# Substitutions in a minibinder against a zinc ribbon domain-containing protein

The binder covered a largely helical surface on a zinc ribbon domain-containing protein from Eubacteriales. This surface took in the target's N-terminal helix, the loop after it, the start of the next helix and a tryptophan-bearing patch nearer the C-terminus. All structures and binding effects described here were computed, and none was measured.

Target sequence: MVMDQRVNDVLERMRQTAAQAAQAMGKAANAASKKTNELVSSTKVNLQIFELKNDIEALYKEVGRSVYMAHTGETVDPQEIDGKIAQIDEKVARLSCLQEELERQWPGKRCPACGKVCQPEDAFCRFCGQRL

Starting design, a 90-residue minibinder: GNEKEIEIKGVEEKDGLKINVVPQGTKRGDHIMVFFVIKVKGKPSFMTVFIDLKENEVEVEAVEIDEDYADEIADVGAKALVKSLKILLN

Folding the sequences together gives this model.
Amino acid sequence: MVMDQRVNDVLERMRQTAAQAAQAMGKAANAASKKTNELVSSTKVNLQIFELKNDIEALYKEVGRSVYMAHTGETVDPQEIDGKIAQIDEKVARLSCLQEELERQWPGKRCPACGKVCQPEDAFCRFCGQRL
Amino acid sequence: GNEKEIEIKGVEEKDGLKINVVPQGTKRGDHIMVFFVIKVKGKPSFMTVFIDLKENEVEVEAVEIDEDYADEIADVGAKALVKSLKILLN
Repeated sequence: MVMDQRVNDVLERMRQTAAQAAQAMGKAANAASKKTNELVSSTKVNLQIFELKNDIEALYKEVGRSVYMAHTGETVDPQEIDGKIAQIDEKVARLSCLQEELERQWPGKRCPACGKVCQPEDAFCRFCGQRL
Repeated sequence: GNEKEIEIKGVEEKDGLKINVVPQGTKRGDHIMVFFVIKVKGKPSFMTVFIDLKENEVEVEAVEIDEDYADEIADVGAKALVKSLKILLN
């Protein structure tokens, strides 16, 4: 990753803040460590989730506005509403896929039965009981 | 290893500049992830802080940092992180 010096300064300040806050609360954390490539991709996945959630909310508002307009007697094209609902369906499905990708980026092992991320030391899924 | 989640919505100010910050944090056992959306004049910056309390590690990643306001973003982000950690760790 190519980063500007100012961006590096932001990252270092945040890293040091996290370590200092954890230490103040009786936890041990070091400011200087970097983790695996899995963490490096988390911001991109979260960004995509953030954008999708905003898109879905905007579509919800558009559908709600159209329904209210029909209630007040204004002309509303039913195919336009159906088109927006189809867009919502597509984005909700994609959101689910990205949420699963984010779950895979958490440290730990994924339960083969329920898909939830369990702790590395778990012999059984703490959510559904599946042997890990 | 219990799961704990937060979302804090707020506006922070630095030197008269309003900065919208929304941290979304999750704690799962000894791991914490906090995702930040920080907007300055409508332009967003995105960061993720990951803390491994067991291995004593901290990682930070950023995407699309608005370099024109990097100092302000760092100041506001650090304050929001402290608030998030106070909730997630207690």

Substitutions always refer to the binder. Each variant was made from the running best, initially the starting design, and compared with it.

## The binder's sheet and the target's helices

The variant E3N+V60A changed Glu3, a strand 1 residue with no consistent target contact, and Val60, which lay in strand 5 against target Leu11, Met14 and Arg15. Taken as a pair, these substitutions were predicted to tighten binding, and the variant became the running best. Asn3 formed a hydrogen bond with target Gln119, while Ala60 kept Leu11 and Arg15 but left Met14. Binder Val49 now reached Met14, and binder Leu85 and Leu89 met target Ala18 and Ala22. The smaller side chain may have let the helix settle closer, although its effect could not be separated from the new hydrogen bond.

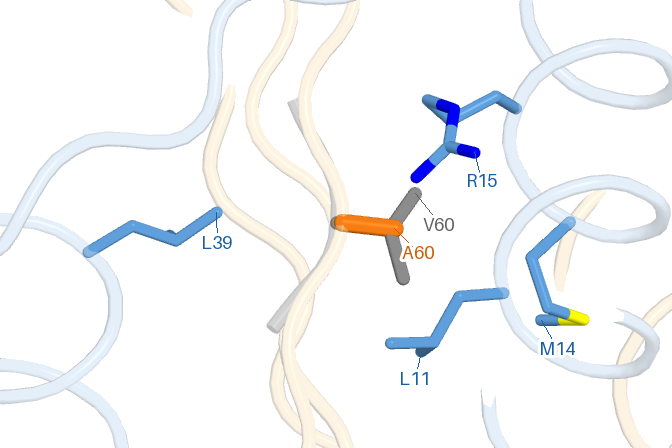
V60A beside target Leu11, Met14, Arg15 and Leu39, with the old side chain in gray, the new one in orange and target residues in blue. These views use one predicted model apiece and draw its polar contacts as dashes; the discussion ignores those that don't recur across predictions.

M33Y+E67S+A74G altered Met33 in strand 3, which rested on target Trp106, loop residue Glu67, which met target Asp4, Arg6 and Val7, and helical Ala74, which touched target Val10. Per the model, the combination probably lowered affinity greatly. Tyr33 kept Trp106 and hydrogen-bonded to target Ser42 and Asn46, but Ser67 and Gly74 made little or no contact. The binder shifted, and its Phe36, Met47 and Val49 all lost target Met14. New polar bonds apparently could not offset the lost hydrophobic packing.

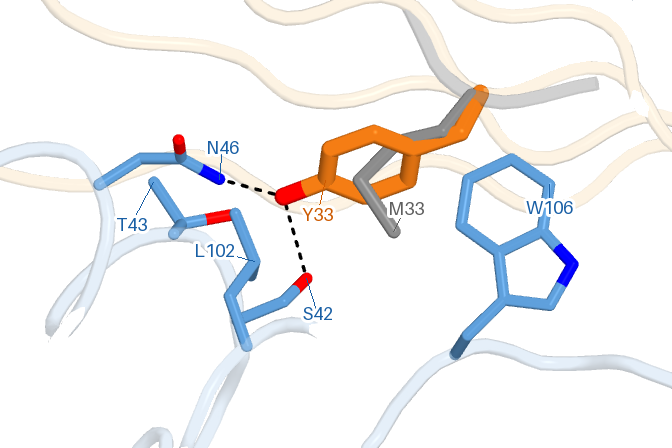
M33Y with target Ser42, Thr43, Asn46, Leu102 and Trp106, the old binder superposed on the new pose.

R28E reversed the charge of Arg28 in strand 2, which formed a salt bridge with target Glu103 and lay against Trp106. Carrying R28E, the modelled complex appeared less stable than the running best. Glu28 still touched Trp106, but binder Thr26 no longer did. The likely cause was the exchange of an attractive ion pair for two neighbouring negative charges.

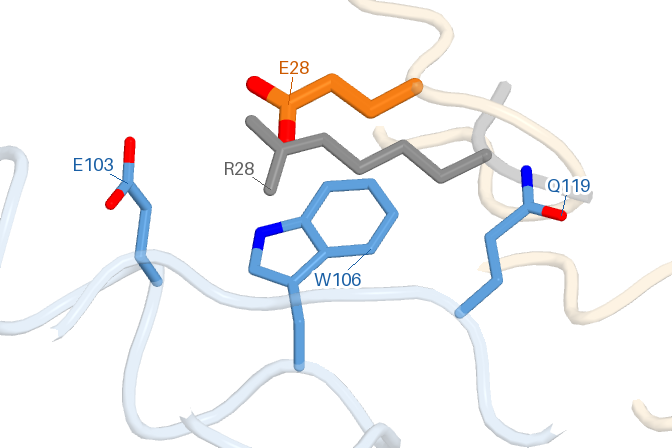
R28E near target Glu103, Trp106 and Gln119.

E61D+V63F+A78Y replaced Glu61 and Val63 in strand 5 and Ala78 in the binder's helix. On the target, Glu61 had touched Leu39 and Val40, Val63 had touched Thr43, Lys44 and Leu47, and Ala78 had touched Thr17. This variant was expected to bind far less tightly than the running best. Asp61 hydrogen-bonded to target Ser41 and Thr43, but neither aromatic ring found a new partner. Binder Phe46 lost target Phe50, and binder Leu85 and Leu89 lost Ala18 and Ala22. The added bulk may have pushed the surfaces apart.

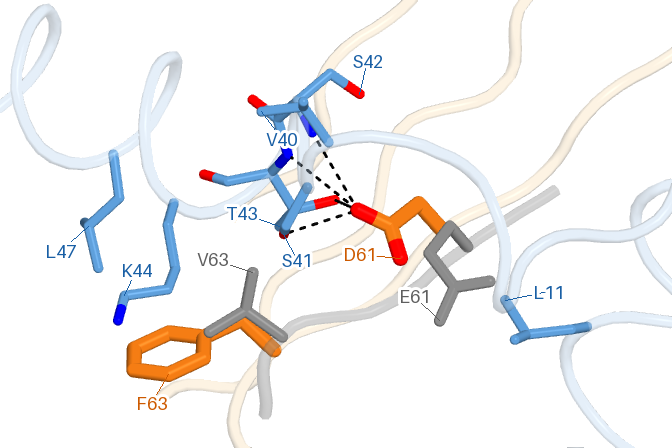
E61D and V63F among target Leu11, Val40, Ser41, Ser42, Thr43, Lys44 and Leu47.

## The hydrophobic face at target Met14 and Phe50

F36M+V37L changed adjacent strand 3 residues, Phe36 against target Met14 and Val37 against target Phe50. According to the model, the pair probably reduced affinity. Leu37 retained its partner, whereas Met36 only grazed Met14, and binder Phe46 lost target Phe50. A flexible chain may have supported the target's methionine less well than a flat ring.

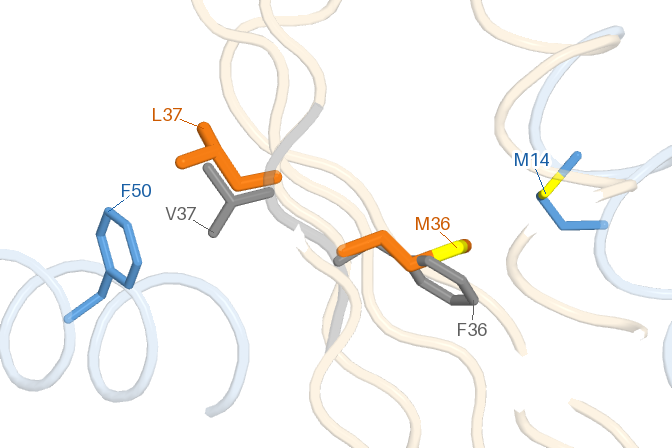
V37L and F36M with target Met14 and Phe50.

F36D+L81I again replaced Phe36, together with helical Leu81, which contacted target Met14, Thr17 and Ala18. With both substitutions, the predicted complex appeared far less stable. The binder could not be placed reliably, so no new contacts could be assigned. A carboxylate would be poorly suited to this nonpolar site, and a β-branched isoleucine might also have disturbed the helix.

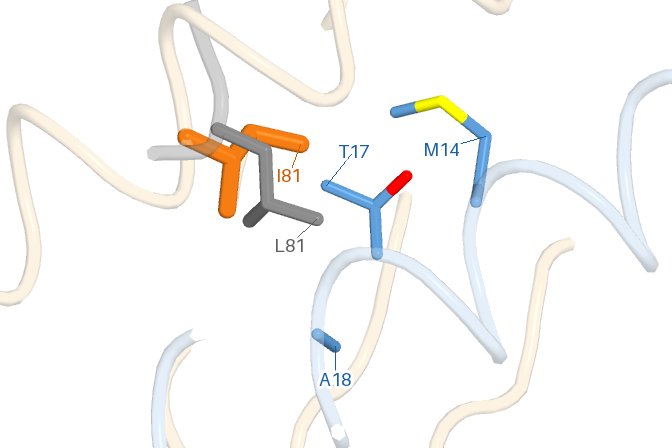
L81I with target Met14, Thr17 and Ala18, the variant superposed on the earlier design's pose.

G29F+I32K+L85Y involved loop residue Gly29 and strand 3 residue Ile32, which only brushed target Gln119 and Trp106, respectively, and helical Leu85, which lay on target Ala18. Together, these substitutions were predicted to weaken binding severely. The binder's position was again uncertain, leaving no contacts to explain the result. Loss of a flexible glycine, a charge in place of a nonpolar residue and crowding by tyrosine were all plausible causes.

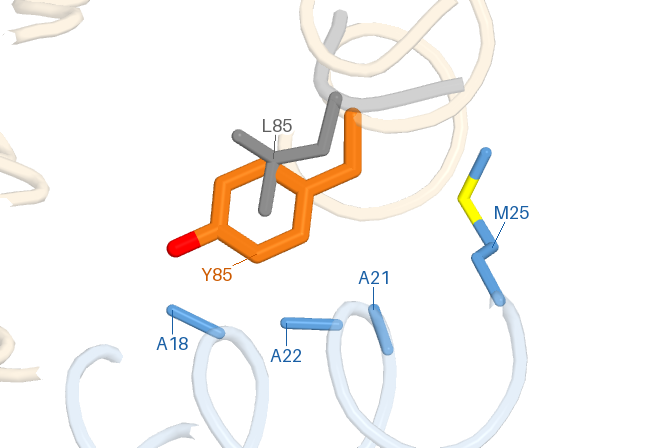
L85Y facing target Ala18, Ala21, Ala22 and Met25.

F36A removed the ring that met target Met14, with no other change. Per the model, it probably lowered affinity. Ala36 made no lasting contact with the target, and no other contact changed appreciably. This isolated the value of Phe36 and suggested that losing it had also contributed to the outcomes of F36M+V37L and F36D+L81I.

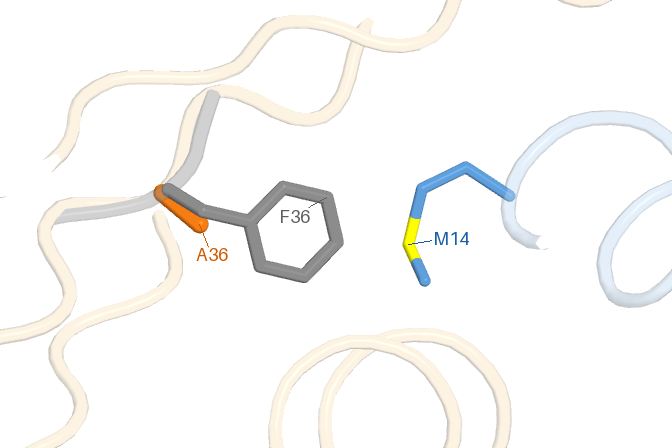
F36A opposite target Met14.

F46Y added a hydroxyl to Phe46, which sat in strand 4 against target Leu47 and Phe50. Carrying F46Y, the computed complex appeared about as stable as the running best, which was retained. Tyr46 kept both partners. The ring presumably did the work, with the hydroxyl accommodated but unused.

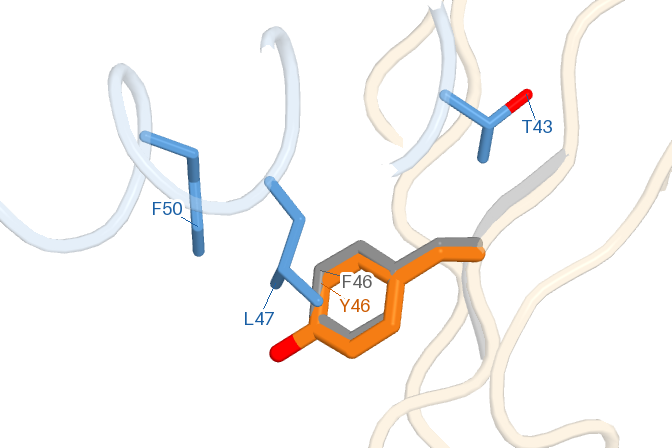
F46Y beside target Thr43, Leu47 and Phe50.

## The polar margins

E59V+D75L replaced two acidic residues. Glu59 in strand 5 lay loosely near target Arg15, Lys34, Lys35, Thr36 and Leu39, and helical Asp75 formed a salt bridge with target Arg13. The variant was predicted to bind less tightly than the running best. Val59 settled against Lys34 and Leu39, while Leu75 scarcely reached Arg13. Removing negative charge beside these basic residues probably cost more than the added nonpolar contact returned.

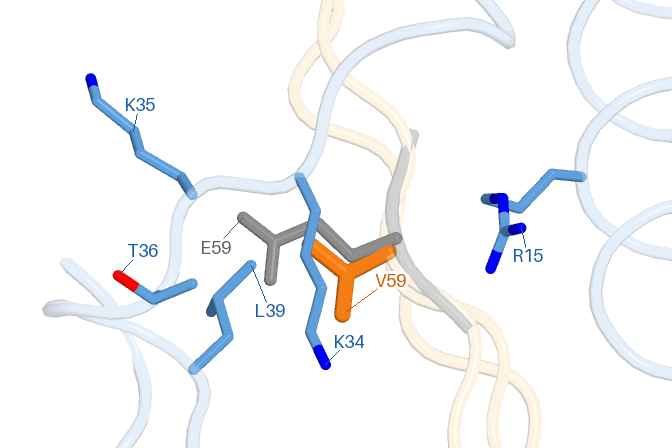
E59V near target Arg15, Lys34, Lys35, Thr36 and Leu39.

M33K placed a charged residue where Met33 rested on target Trp106. In the model, it probably boosted affinity, and the variant became the running best. Lys33 kept the tryptophan contact, and binder Glu59 gained a hydrogen bond to target Thr36. Lysine can lay its aliphatic stem on an indole ring while its amine stays solvated or engages the ring face. That may have suited this site, although the contacts alone did not establish the reason.

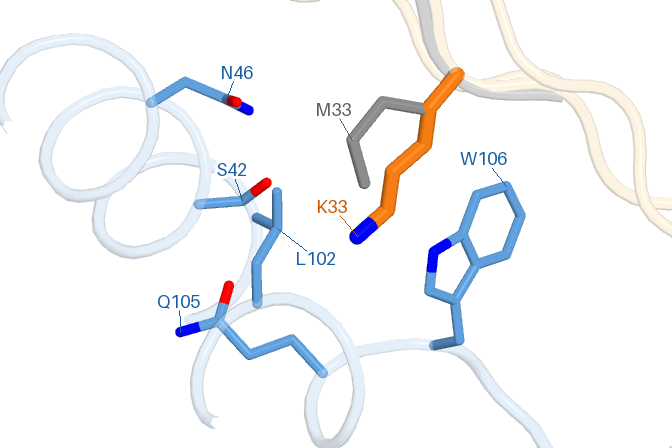
M33K with target Ser42, Asn46, Leu102, Gln105 and Trp106.

E67L removed the charge from loop residue Glu67, which touched target Val7 and lay close to the similarly charged Asp4. With E67L, the modelled complex appeared about as stable as the running best, and the substitution was not kept. Leu67 contacted target Asp4 and Arg6. Binder Glu61 gained hydrogen bonds to target Ser41 and Ser42, but binder Thr48 and Phe50 lost target Leu39, and Glu59 lost Thr36. Any relief of repulsion was apparently small or offset.

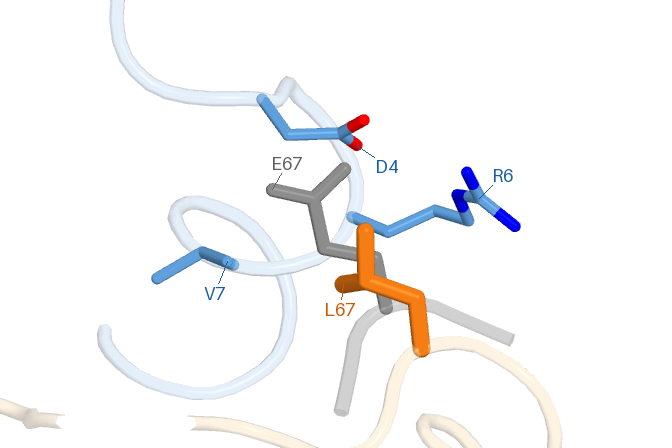
E67L beside target Asp4, Arg6 and Val7.

D68E lengthened the next loop residue, Asp68, which had no persistent target contact. Taken alone, it was predicted to leave binding about as tight as before, and it was not adopted. Glu68 likewise stayed clear of the target, which probably explained the tolerance. A salt bridge between binder Glu57 and target Lys34 disappeared without evident cost.

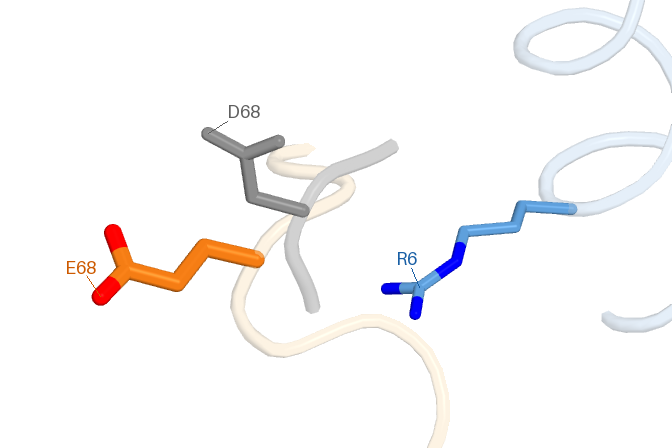
D68E near target Arg6.

## Contacts along the N-terminal helix and around target Trp106

L53I+A62I changed loop residue Leu53, which lay against target Lys27, and Ala62 in strand 5, which touched target Leu11. Per the model, the pair probably reduced affinity. Ile53 kept Lys27, and Ile62 extended across target Val7, Val10 and Leu11. However, binder Met47 lost Val10, and binder Asn56 lost its backbone hydrogen bonding with target Asn30. The larger residue at 62 may have displaced a neighbour, or the branched residue at 53 may have reshaped the loop.

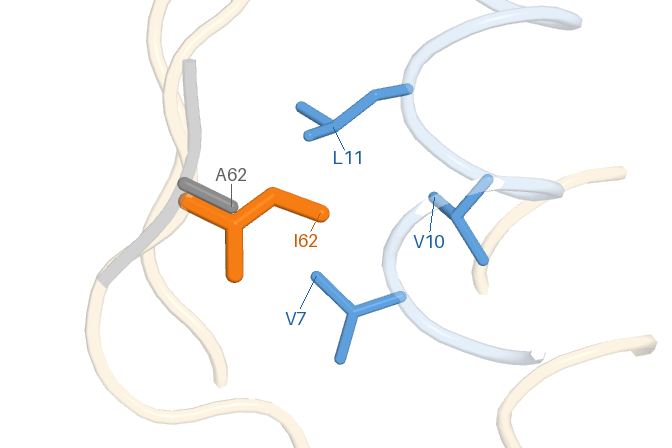
A62I against target Val7, Val10 and Leu11.

R28K+A70V replaced Arg28, the partner of target Glu103 and Trp106, and helical Ala70, which touched target Arg6. Carrying both, the complex was computed to be about as stable as the running best, which stayed in place. Lys28 preserved the salt bridge and the tryptophan contact. Val70 additionally reached target Val10, while binder Glu67 lost target Val7. Set beside R28E, this suggested that positive charge at 28 mattered more than the guanidinium group itself.

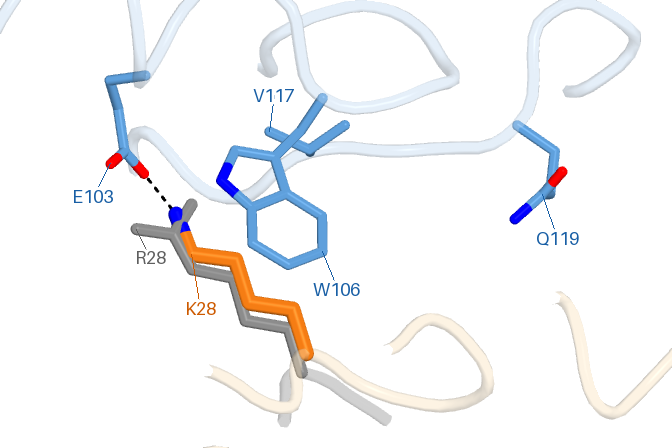
R28K with target Glu103, Trp106, Val117 and Gln119.

T26E+V63E+A78S changed Thr26 in strand 2, which touched target Trp106, Val63, which touched target Thr43 and Leu47, and Ala78, which touched target Thr17. As a set, these substitutions were expected to tighten binding, and the variant became the running best. Glu26 and Ser78 kept their partners, while Glu63 lay against Thr43 and Lys44. Binder Arg28 gained a hydrogen bond to the backbone of target Val117 and a contact with Phe127. Glu26 may have helped orient that arginine, and Glu63 may have complemented Lys44, but no substitution was tested singly.

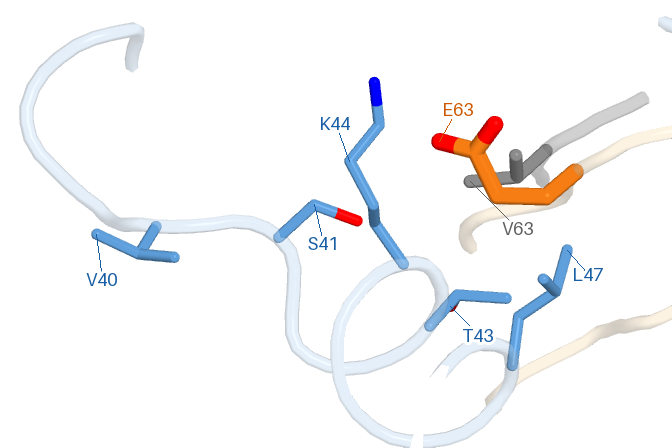
V63E among target Val40, Ser41, Thr43, Lys44 and Leu47.

K33L+L85I replaced Lys33, on target Trp106, and Leu85, which by then only skimmed target Ala18, Ala21 and Met25. According to the model, the pair probably lowered affinity, and it was not kept. Leu33 still touched Trp106, and Ile85 sat more firmly on Ala18 and Ala21. However, binder Arg28 lost target Phe127, and binder Phe50 traded target Ser42 for Leu39. The result was consistent with a preference for lysine at 33, although L85I could also have been responsible.

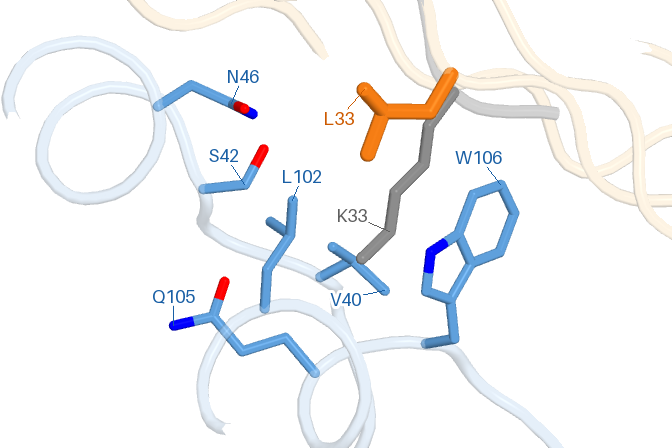
K33L with target Val40, Ser42, Asn46, Leu102, Gln105 and Trp106.

## The whole interface and what the target wants

The best design overall carried E3N+T26E+M33K+V60A+V63E+A78S. It was predicted to bind far better than the starting design, with a confidently modelled interface.

Final design: GNNKEIEIKGVEEKDGLKINVVPQGEKRGDHIKVFFVIKVKGKPSFMTVFIDLKENEVEAEAEEIDEDYADEIADVGSKALVKSLKILLN

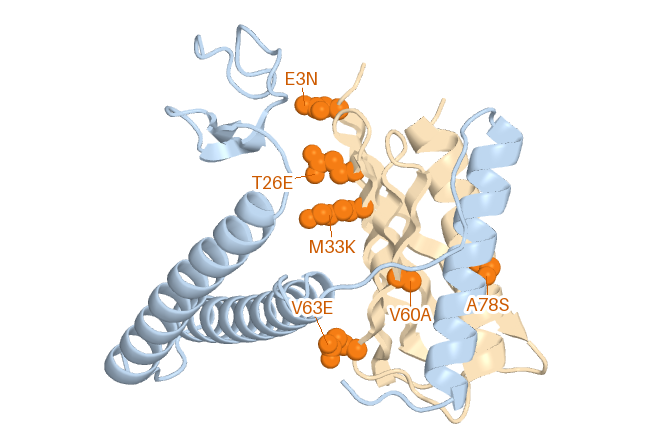
The whole final complex, with the target in pale blue, the binder in pale orange and side chains that differ from the start as orange spheres.

The predictions favored a hydrophobic centre. Binder Phe36, Met47, Val49 and Leu81 surrounded target Met14, and Phe36 did better than alanine in a direct comparison. Binder Val37 and Phe46 covered target Phe50, with tyrosine an acceptable alternative at 46.

Around this centre, the predictions favored complementary charges. Binder position 28 called for arginine or lysine opposite target Glu103, and position 33 did best with lysine against target Trp106. With less certainty, acidic residues were favored at binder positions 59, 63 and 75, near target Lys34, Lys44 and Arg13, and small residues at 60, 62 and 78. Binder positions 67 and 68 tolerated the single substitutions tried.

The changes to avoid were a negative charge at binder position 28 and loss of the ring at 36. Large aromatic residues at 33, 63, 78 and 85 appeared only in strongly disfavored combinations and were therefore suspect. Added contacts generally brought no predicted gain when existing packing or backbone hydrogen bonds were lost with them.